Reshaping a nanobody against EutQ

The surface this nanobody covers on EutQ, an ethanolamine utilization protein from Paracoccus, is made mostly of loops. It takes in a stretch near the start of the chain, the tail at the other end, a short loop and part of a strand, and it mixes acidic side chains with prolines and threonines. The structures and binding effects described here come from a prediction model, so they are plausible estimates that have not been measured.

The target sequence, which may be a single domain of the protein: MEIAPMDTPGVNAFLQDVVGADNPDKPITCGFFRLEASAEPLVYTYDYDETKLILEGEITVSDGTNSIDATAGDVLLLPKGATVTFTTKTAGKAYVCGARLRDTA

The starting nanobody: EVQLVESGGGLVQTGDSLRLSCAASGSTSGIIYMAWFRQAPGKQRELVARVNYDGRAYYADFAKVRFTISRDTAKQTVYLQMSSLRPEDTAVYYCAVRTRSGKYWGQGTQVTVSS

Predicted structure:
Amino acid sequence: MEIAPMDTPGVNAFLQDVVGADNPDKPITCGFFRLEASAEPLVYTYDYDETKLILEGEITVSDGTNSIDATAGDVLLLPKGATVTFTTKTAGKAYVCGARLRDTA
Amino acid sequence: EVQLVESGGGLVQTGDSLRLSCAASGSTSGIIYMAWFRQAPGKQRELVARVNYDGRAYYADFAKVRFTISRDTAKQTVYLQMSSLRPEDTAVYYCAVRTRSGKYWGQGTQVTVSS
């Protein structure tokens, strides 16, 4: 499966939605996320809940107060309302599941 | 922080063209992408097209041939040129803008295509 670029300035991040349930009240969309070392951190504000399962590599996740280094097998919850910063020293890949309609990230 | 105003919708006949416009105002310096979505009665809201900060465009399969997204960076306005309209294109069309701080939606403009 090909992971498409997110086209965020200064950030080498990629997201491809692959499947989803199109229930407007309870949407679920799943896909794959990849982050590569970048000139800028990926800063993202969630207007939906999302989980990430880290598949490969490492991704550092920060909310401005706390920071964690996530590696393969780690599961993260990124709650609605959060602004988080994603970085990596090398690269990281994750499976994601978001409570949102497809293509709305 | 960002306000979006859509215009250009209306009632047209099969085969007609329409151009939708969406003007963004407020804190527009951080726009990552501007996009058009549509929602037909009884259906999910779906992406029509997206144009990123660097001008690259992405289209849903149904839109690739008949629709063109573009933006005027000076006016912070995104357009959707729709050609060869069909009754199945009948929907409310919504403008959306992604910034680092969140996503913003317009109120929508109705497009109705009669047979």
């Amino acid at each position: 499966m090909e992971i498409a670029p997110m086209d965020t300035p200064g950030v080498n991040a990629f997201l491809q939605d692959v499947v989803g349930a199109d229930n407007p009240d309870k949407p679920i969309t799943c896909g794959f996320f990849r982050l590569e070392a970048s000139a800028e951190p990926l800063v993202y504000t969630y207007d939906y809940d999302e989980t990430k399962l880290i598949l490969e590599g490492e991704i550092t996740v920060s909310d401005g107060t706390n920071s964690i280094d996530a590696t393969a097998g780690d599961v993260l919850l990124l709650p609605k309302g959060a602004t988080v910063t994603f970085t990596t020293k090398t690269a990281g890949k994750a499976y994601v599941c978001g409570a949102r309609l497809r293509d709305t990230a | 922080e960002v306000q979006l105003v859509e215009s250009g919708g209306g009632l047209v006949q099969t085969g007609d063209s329409l151009r939708l416009s969406c003007a963004a105002s407020g804190s527009t310096s951080g726009i990552i992408y501007m996009a058009w979505f549509r929602q037909a009665p009884g259906k999910q809201r779906e992406l029509v097209a997206r144009v990123n900060y660097d001008g690259r465009a992405y289209y849903a399969d149904f839109a690739k041939v008949r629709f063109t997204i573009s933006r005027d960076t000076a006016k912070q306005t995104v357009y959707l040129q729709m050609s060869s309209l069909r009754p199945e294109d009948t929907a409310v069309y919504y403008c959306a803008v992604r910034t680092r701080s969140g996503k913003y939606w317009g109120q929508g403009t109705q497009v109705t295509v009669s047979s």

Residues are numbered sequentially along each chain, with no antibody numbering scheme. At the start, the nanobody's CDR1 and CDR2 loops meet the target's Asp7, Thr8 and Pro9, while CDR3 reaches its Tyr44, Thr45 and Thr104. Framework residues rest against the target's tail and its Asp22. Every mutation is made in the nanobody and compared with the working design, meaning the best one so far.

The first design changes isoleucine 32 to leucine in CDR1, and predicted affinity holds level. The isoleucine packs against the target's Thr8, whereas the leucine lies against neighboring Pro9. These side chains are equally large and similarly hydrophobic, so one small contact probably just replaces another. Ile32 stays.

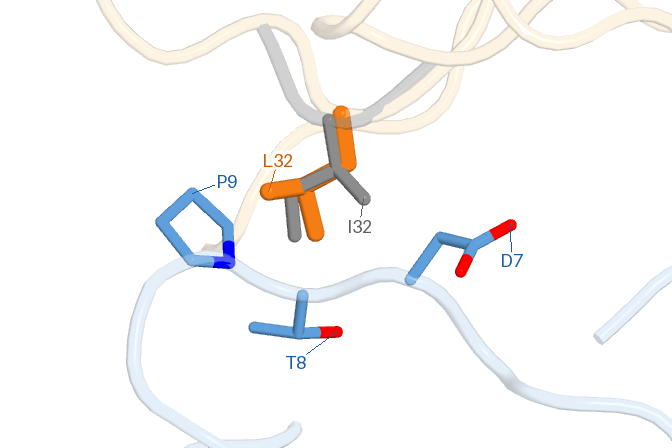
Isoleucine 32 to leucine beside the target's Asp7, Thr8 and Pro9, with the old side chain in gray, the new one in orange and target residues in blue. These views use one predicted model apiece and draw its polar contacts as dashes; the text follows the consensus of the predictions, so the two can differ.

In CDR2, tyrosine 58 to arginine raises predicted affinity. The tyrosine only grazes the target's Pro5 and Asp7. Arginine makes a hydrogen bond to the backbone of Pro5 and a salt bridge with Asp7. Its long, positively charged side chain is a natural partner for both a backbone carbonyl and a carboxylate, which likely explains the gain. Arg58 joins the working design.

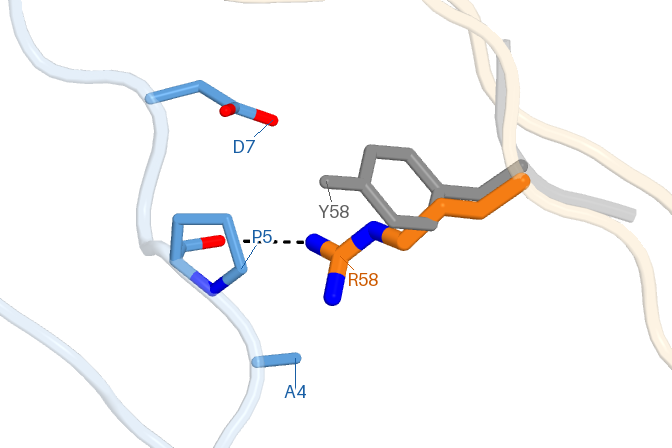
Tyrosine 58 to arginine, with the target's Ala4, Pro5 and Asp7.

With asparagine 52 changed to phenylalanine, also in CDR2, predicted affinity falls. The asparagine packs against the target's Asp7 and hydrogen bonds to it, while the ring keeps only the packing. Nearby, the nanobody's Arg50 loses its salt bridge with Asp7 and picks up a hydrogen bond to the backbone of the target's Asp103, and Arg58 lets go of the Pro5 backbone. The bulky ring seems to disturb the arginines around it. The mutation is dropped.

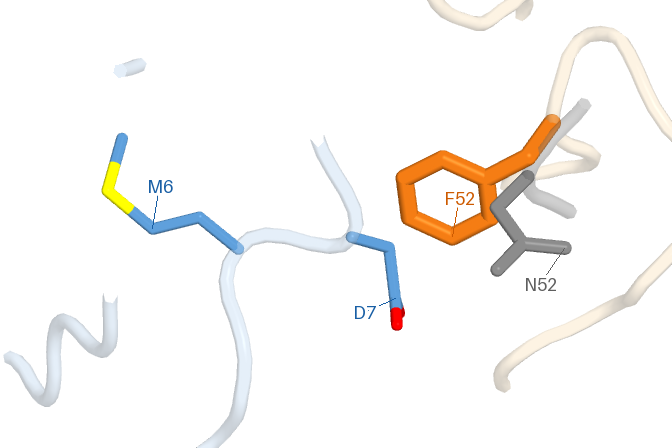
Asparagine 52 to phenylalanine, with the target's Met6 and Asp7.

Changing arginine 100 to tyrosine in CDR3 leaves predicted affinity about where it was. In the working design, this arginine makes only glancing contact with the target's Val43 and Thr45. The tyrosine packs against Thr8 and Pro9, and its backbone hydrogen bonds to Thr45. Aromatic rings often sit well on prolines, but these added contacts bring no clear benefit, so Arg100 remains.

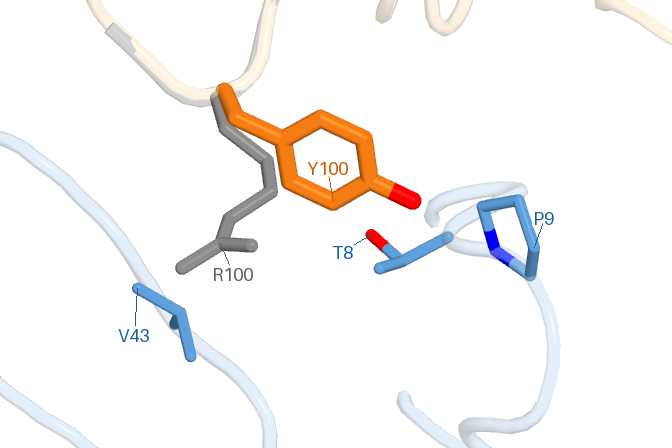
Arginine 100 to tyrosine, with the target's Thr8, Pro9 and Val43.

Tyrosine 53 to phenylalanine, in CDR2, makes no real difference to predicted affinity. Both rings pack against the target's Asp7 and Pro9. The mutation removes only a hydroxyl group, which suggests that the ring provides whatever this position contributes. The working design keeps Tyr53.

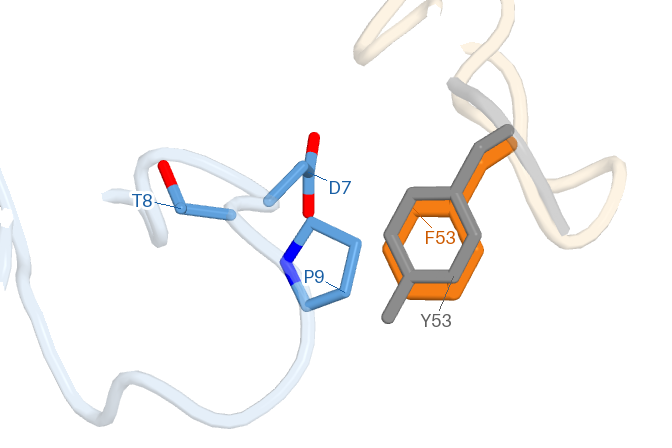
Tyrosine 53 to phenylalanine, with the target's Asp7, Thr8 and Pro9.

Next door, aspartate 54 becomes asparagine, and predicted affinity rises. Neither side chain has a consistent contact with the target, so direct contacts do not explain it. Charge may, because in the starting model this aspartate lies close to the target's Asp7, which is also negative. Asparagine keeps nearly the same shape while removing that possible repulsion. Asn54 is carried forward.

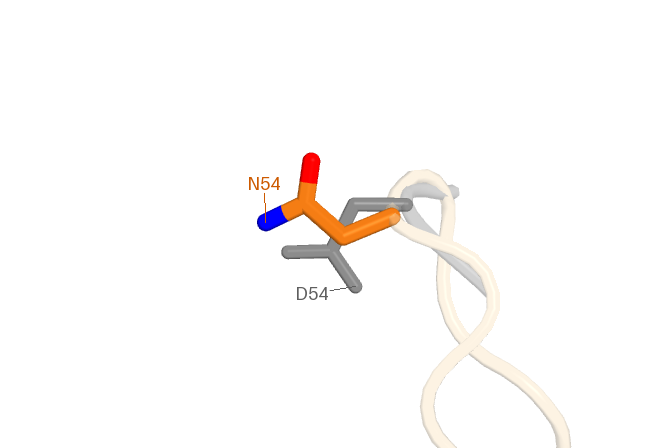
Aspartate 54 to asparagine, with no target residue close enough to be drawn.

Back in CDR1, isoleucine 32 to methionine lowers predicted affinity. The isoleucine here packs against the target's Asp7 and Thr8, and methionine keeps only Thr8. Contacts shift elsewhere too. The nanobody's Tyr53 gains packing against Thr8, Asn54 against Asp7, and Arg98 forms a salt bridge with the target's Asp47. However, Arg98 stops packing against the target's Ala105, and Arg50 loses its salt bridge with Asp7. Those losses may outweigh the gains, and Ile32 is retained.

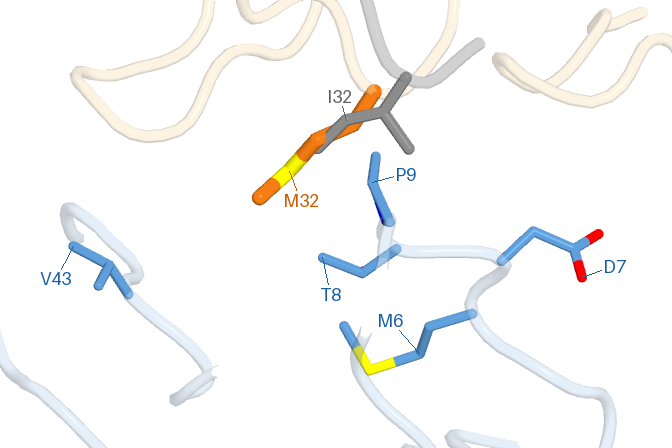
Isoleucine 32 to methionine, with the target's Met6, Asp7, Thr8, Pro9 and Val43.

Predicted affinity goes up when asparagine 52 is changed to alanine. The hydrogen bond to the target's Asp7 disappears, but the methyl group still packs against that residue. The contacts alone do not account for the improvement. Taken with the phenylalanine result, it suggests that size matters more here than the hydrogen bond, perhaps because a small side chain leaves the arginines room around Asp7. The working design now has Ala52.

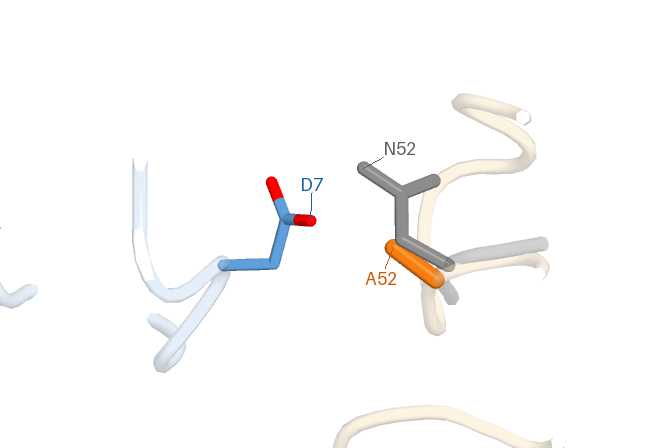
Asparagine 52 to alanine, with the target's Asp7.

Alanine 57 to threonine, further along CDR2, leaves predicted affinity essentially unchanged. Neither residue keeps up a contact with the target, so the added bulk and hydroxyl group apparently have nothing to engage. Ala57 stays in place.

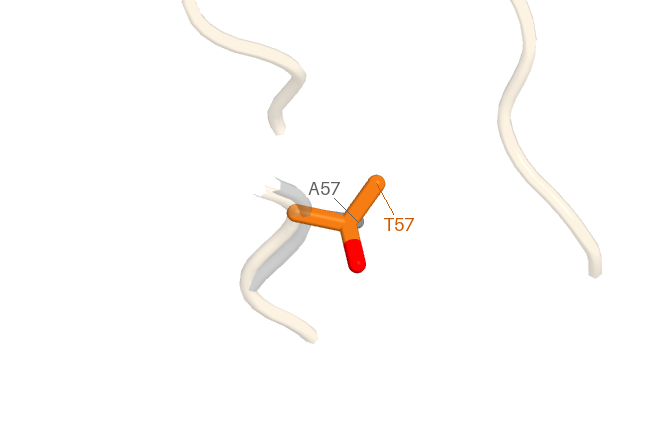
Alanine 57 to threonine, with no target residue near enough to be drawn.

When arginine 58 becomes phenylalanine, predicted affinity falls sharply. The arginine hydrogen bonds to the backbone of the target's Pro5 and pairs with Asp7. The ring can do neither and finds no lasting contact. The nanobody's Arg50 also loses its hydrogen bond to the Met6 backbone and its salt bridge with Asp7, so the two arginines may support each other in holding this loop. Arg58 is kept.

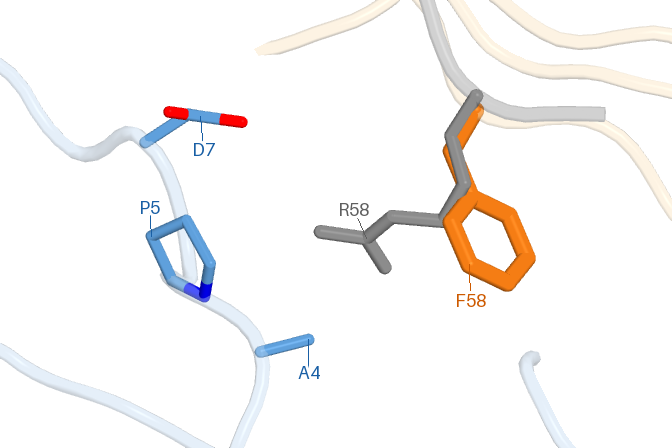
Arginine 58 to phenylalanine, with the target's Ala4, Pro5 and Asp7.

Arginine 50 to phenylalanine, in CDR2, brings a large drop in predicted affinity. Arg50 hydrogen bonds to the backbone of the target's Met6 and forms a salt bridge with Asp7. With phenylalanine, the model cannot place the nanobody on the target with confidence, so there are no reliable new contacts to describe. The ring offers neither charge nor hydrogen bond donors, and their loss is the likely cause. The mutation is discarded.

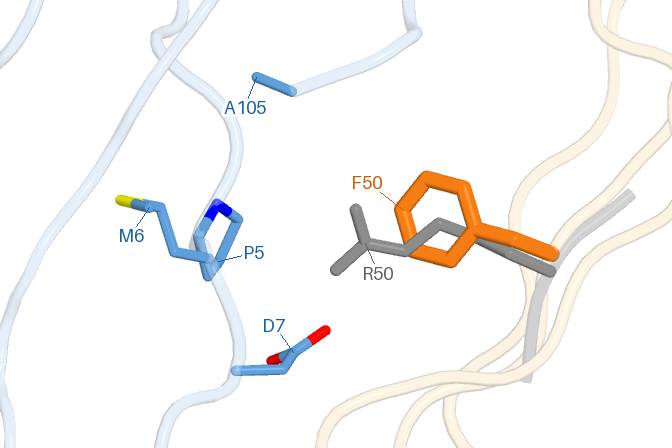
Arginine 50 to phenylalanine, with the target's Pro5, Met6, Asp7 and Ala105.

Isoleucine 32 to methionine comes up again, now alongside Ala52, and predicted affinity falls. In this setting the isoleucine lightly brushes the target from Met6 to Pro9, while methionine packs against Thr8. These contacts do not explain the decline. Since leucine was tolerated, a compact, branched side chain may suit this spot better than a long, flexible one. Ile32 remains.

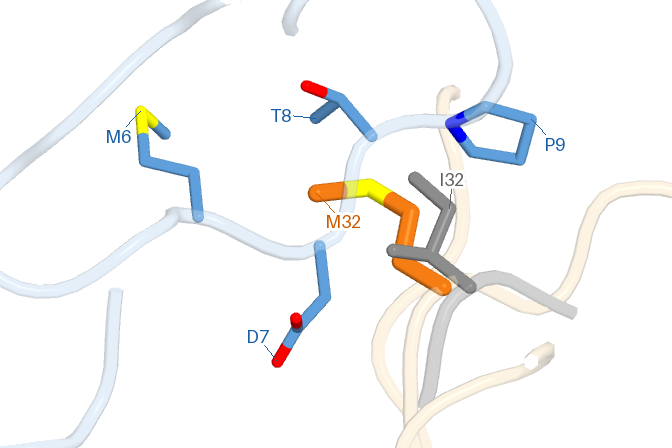
Isoleucine 32 to methionine, with the target's Met6, Asp7, Thr8 and Pro9.

Changing arginine 50 to glutamate sends predicted affinity steeply down. The arginine's bonds to the target's Met6 backbone and Asp7 have no dependable replacement, as the model again fails to settle on a binding position. Glutamate would put a negative charge beside Asp7. Because neutral phenylalanine also fares badly, losing the arginine is probably damaging even without that repulsion. Arg50 stays.

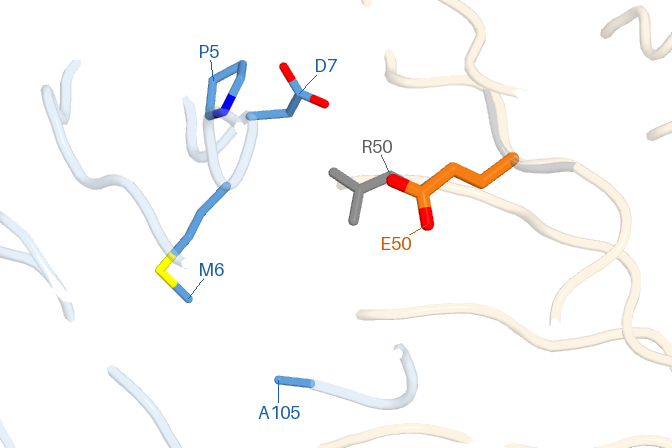
Arginine 50 to glutamate, laid onto the earlier design's pose, with the target's Pro5, Met6, Asp7 and Ala105.

In CDR3, glycine 102 to aspartate has little effect on predicted affinity. The glycine just skims the target's Thr45, and the aspartate makes no stable contact. The nanobody's Arg98 loses its hydrogen bond and packing with the target's Tyr44, and the backbone of Arg100 loses its hydrogen bond to Thr45. That these losses cost so little hints that the strand contacts are secondary. Gly102 is retained.

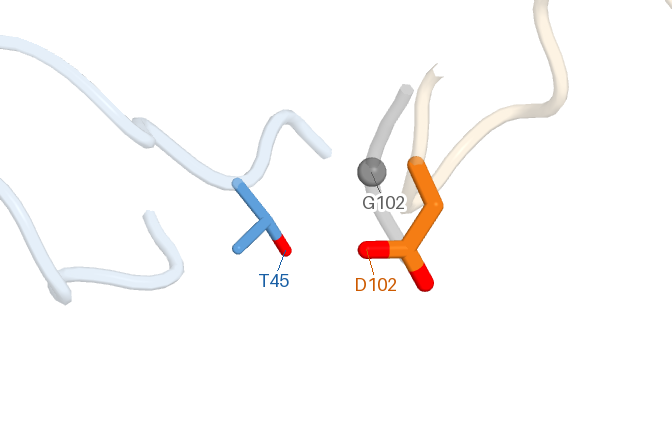
Glycine 102 to aspartate, with the target's Thr45.

Lysine 103 to leucine, also in CDR3, lifts predicted affinity. The lysine packs against the target's Thr104 and hydrogen bonds to its backbone, while leucine keeps only the packing. The contacts leave the gain unexplained. One possibility is that leucine covers the threonine's methyl group without the cost of partly burying a charge. Leu103 enters the working design.

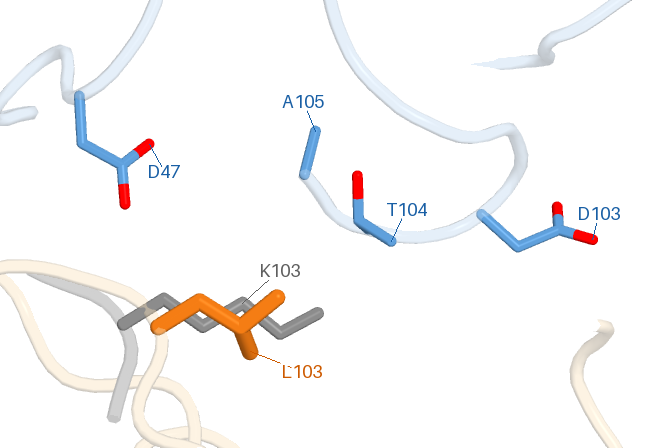
Lysine 103 to leucine, with the target's Asp47, Asp103, Thr104 and Ala105.

With arginine 58 changed to glutamate, predicted affinity plunges. In the current working design, the arginine only grazes the target's Ala4 and Pro5, yet the glutamate variant has no trustworthy bound arrangement. Such light contacts cannot explain so large an effect. More likely, positive charge matters near the target's Asp7 even without a persistent salt bridge, and reversing it is costly. Arg58 is kept.

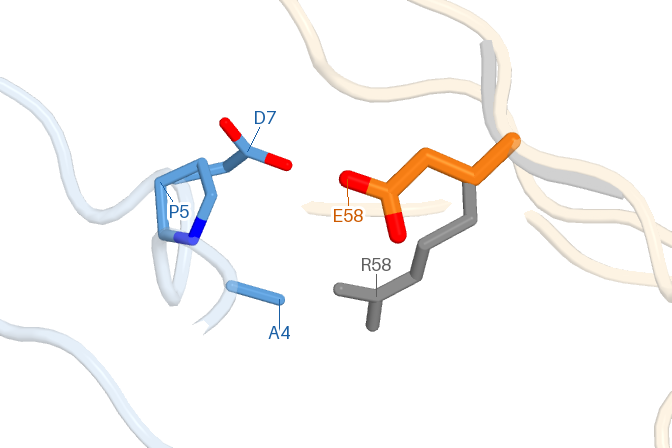
Arginine 58 to glutamate, laid onto the earlier design's pose, with the target's Ala4, Pro5 and Asp7.

The best design overall carries tyrosine 58 to arginine, aspartate 54 to asparagine, asparagine 52 to alanine and lysine 103 to leucine. Its predicted affinity is far higher than that of the starting nanobody, and the model is confident in its interface.

The final sequence: EVQLVESGGGLVQTGDSLRLSCAASGSTSGIIYMAWFRQAPGKQRELVARVAYNGRARYADFAKVRFTISRDTAKQTVYLQMSSLRPEDTAVYYCAVRTRSGLYWGQGTQVTVSS

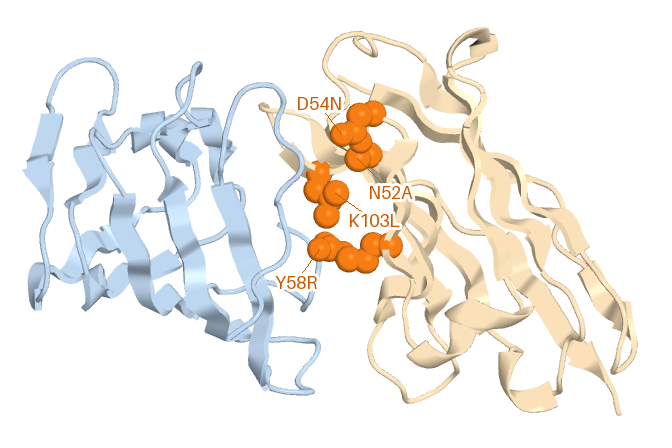
The whole final complex, with the target in pale blue, the nanobody in pale orange and side chains that differ from the start as orange spheres.

Above all, the predictions favor positive charge and hydrogen bond donors around the target's Asp7. In the final model, the nanobody's Arg50 forms a salt bridge with it and hydrogen bonds to the backbone of Pro5 and Met6. Arg56, which was never varied, also pairs with Asp7, and arginine is the preferred residue at 58. Around them, the nanobody does best with a small side chain at 52 and a neutral one at 54, while either ring tried at 53 serves against the target's Pro9.

The target's tail supports the rest of the interface. The nanobody's Phe37, Leu47, Leu103 and Trp105 pack around the target's Asp103 and Thr104, and its Tyr33 hydrogen bonds to the backbone of Ala105. Of these, only position 103 was varied, with leucine favored over lysine. The nanobody's Gln44 reaches the target's Ala21, Asp22 and Leu101, while its Arg98 and Arg100 meet the strand from Val43 to Thr45, where contacts seem more forgiving. The predictions argue against phenylalanine or glutamate at nanobody positions 50 and 58, a bulky ring at 52, an acidic side chain at 54 and methionine at 32.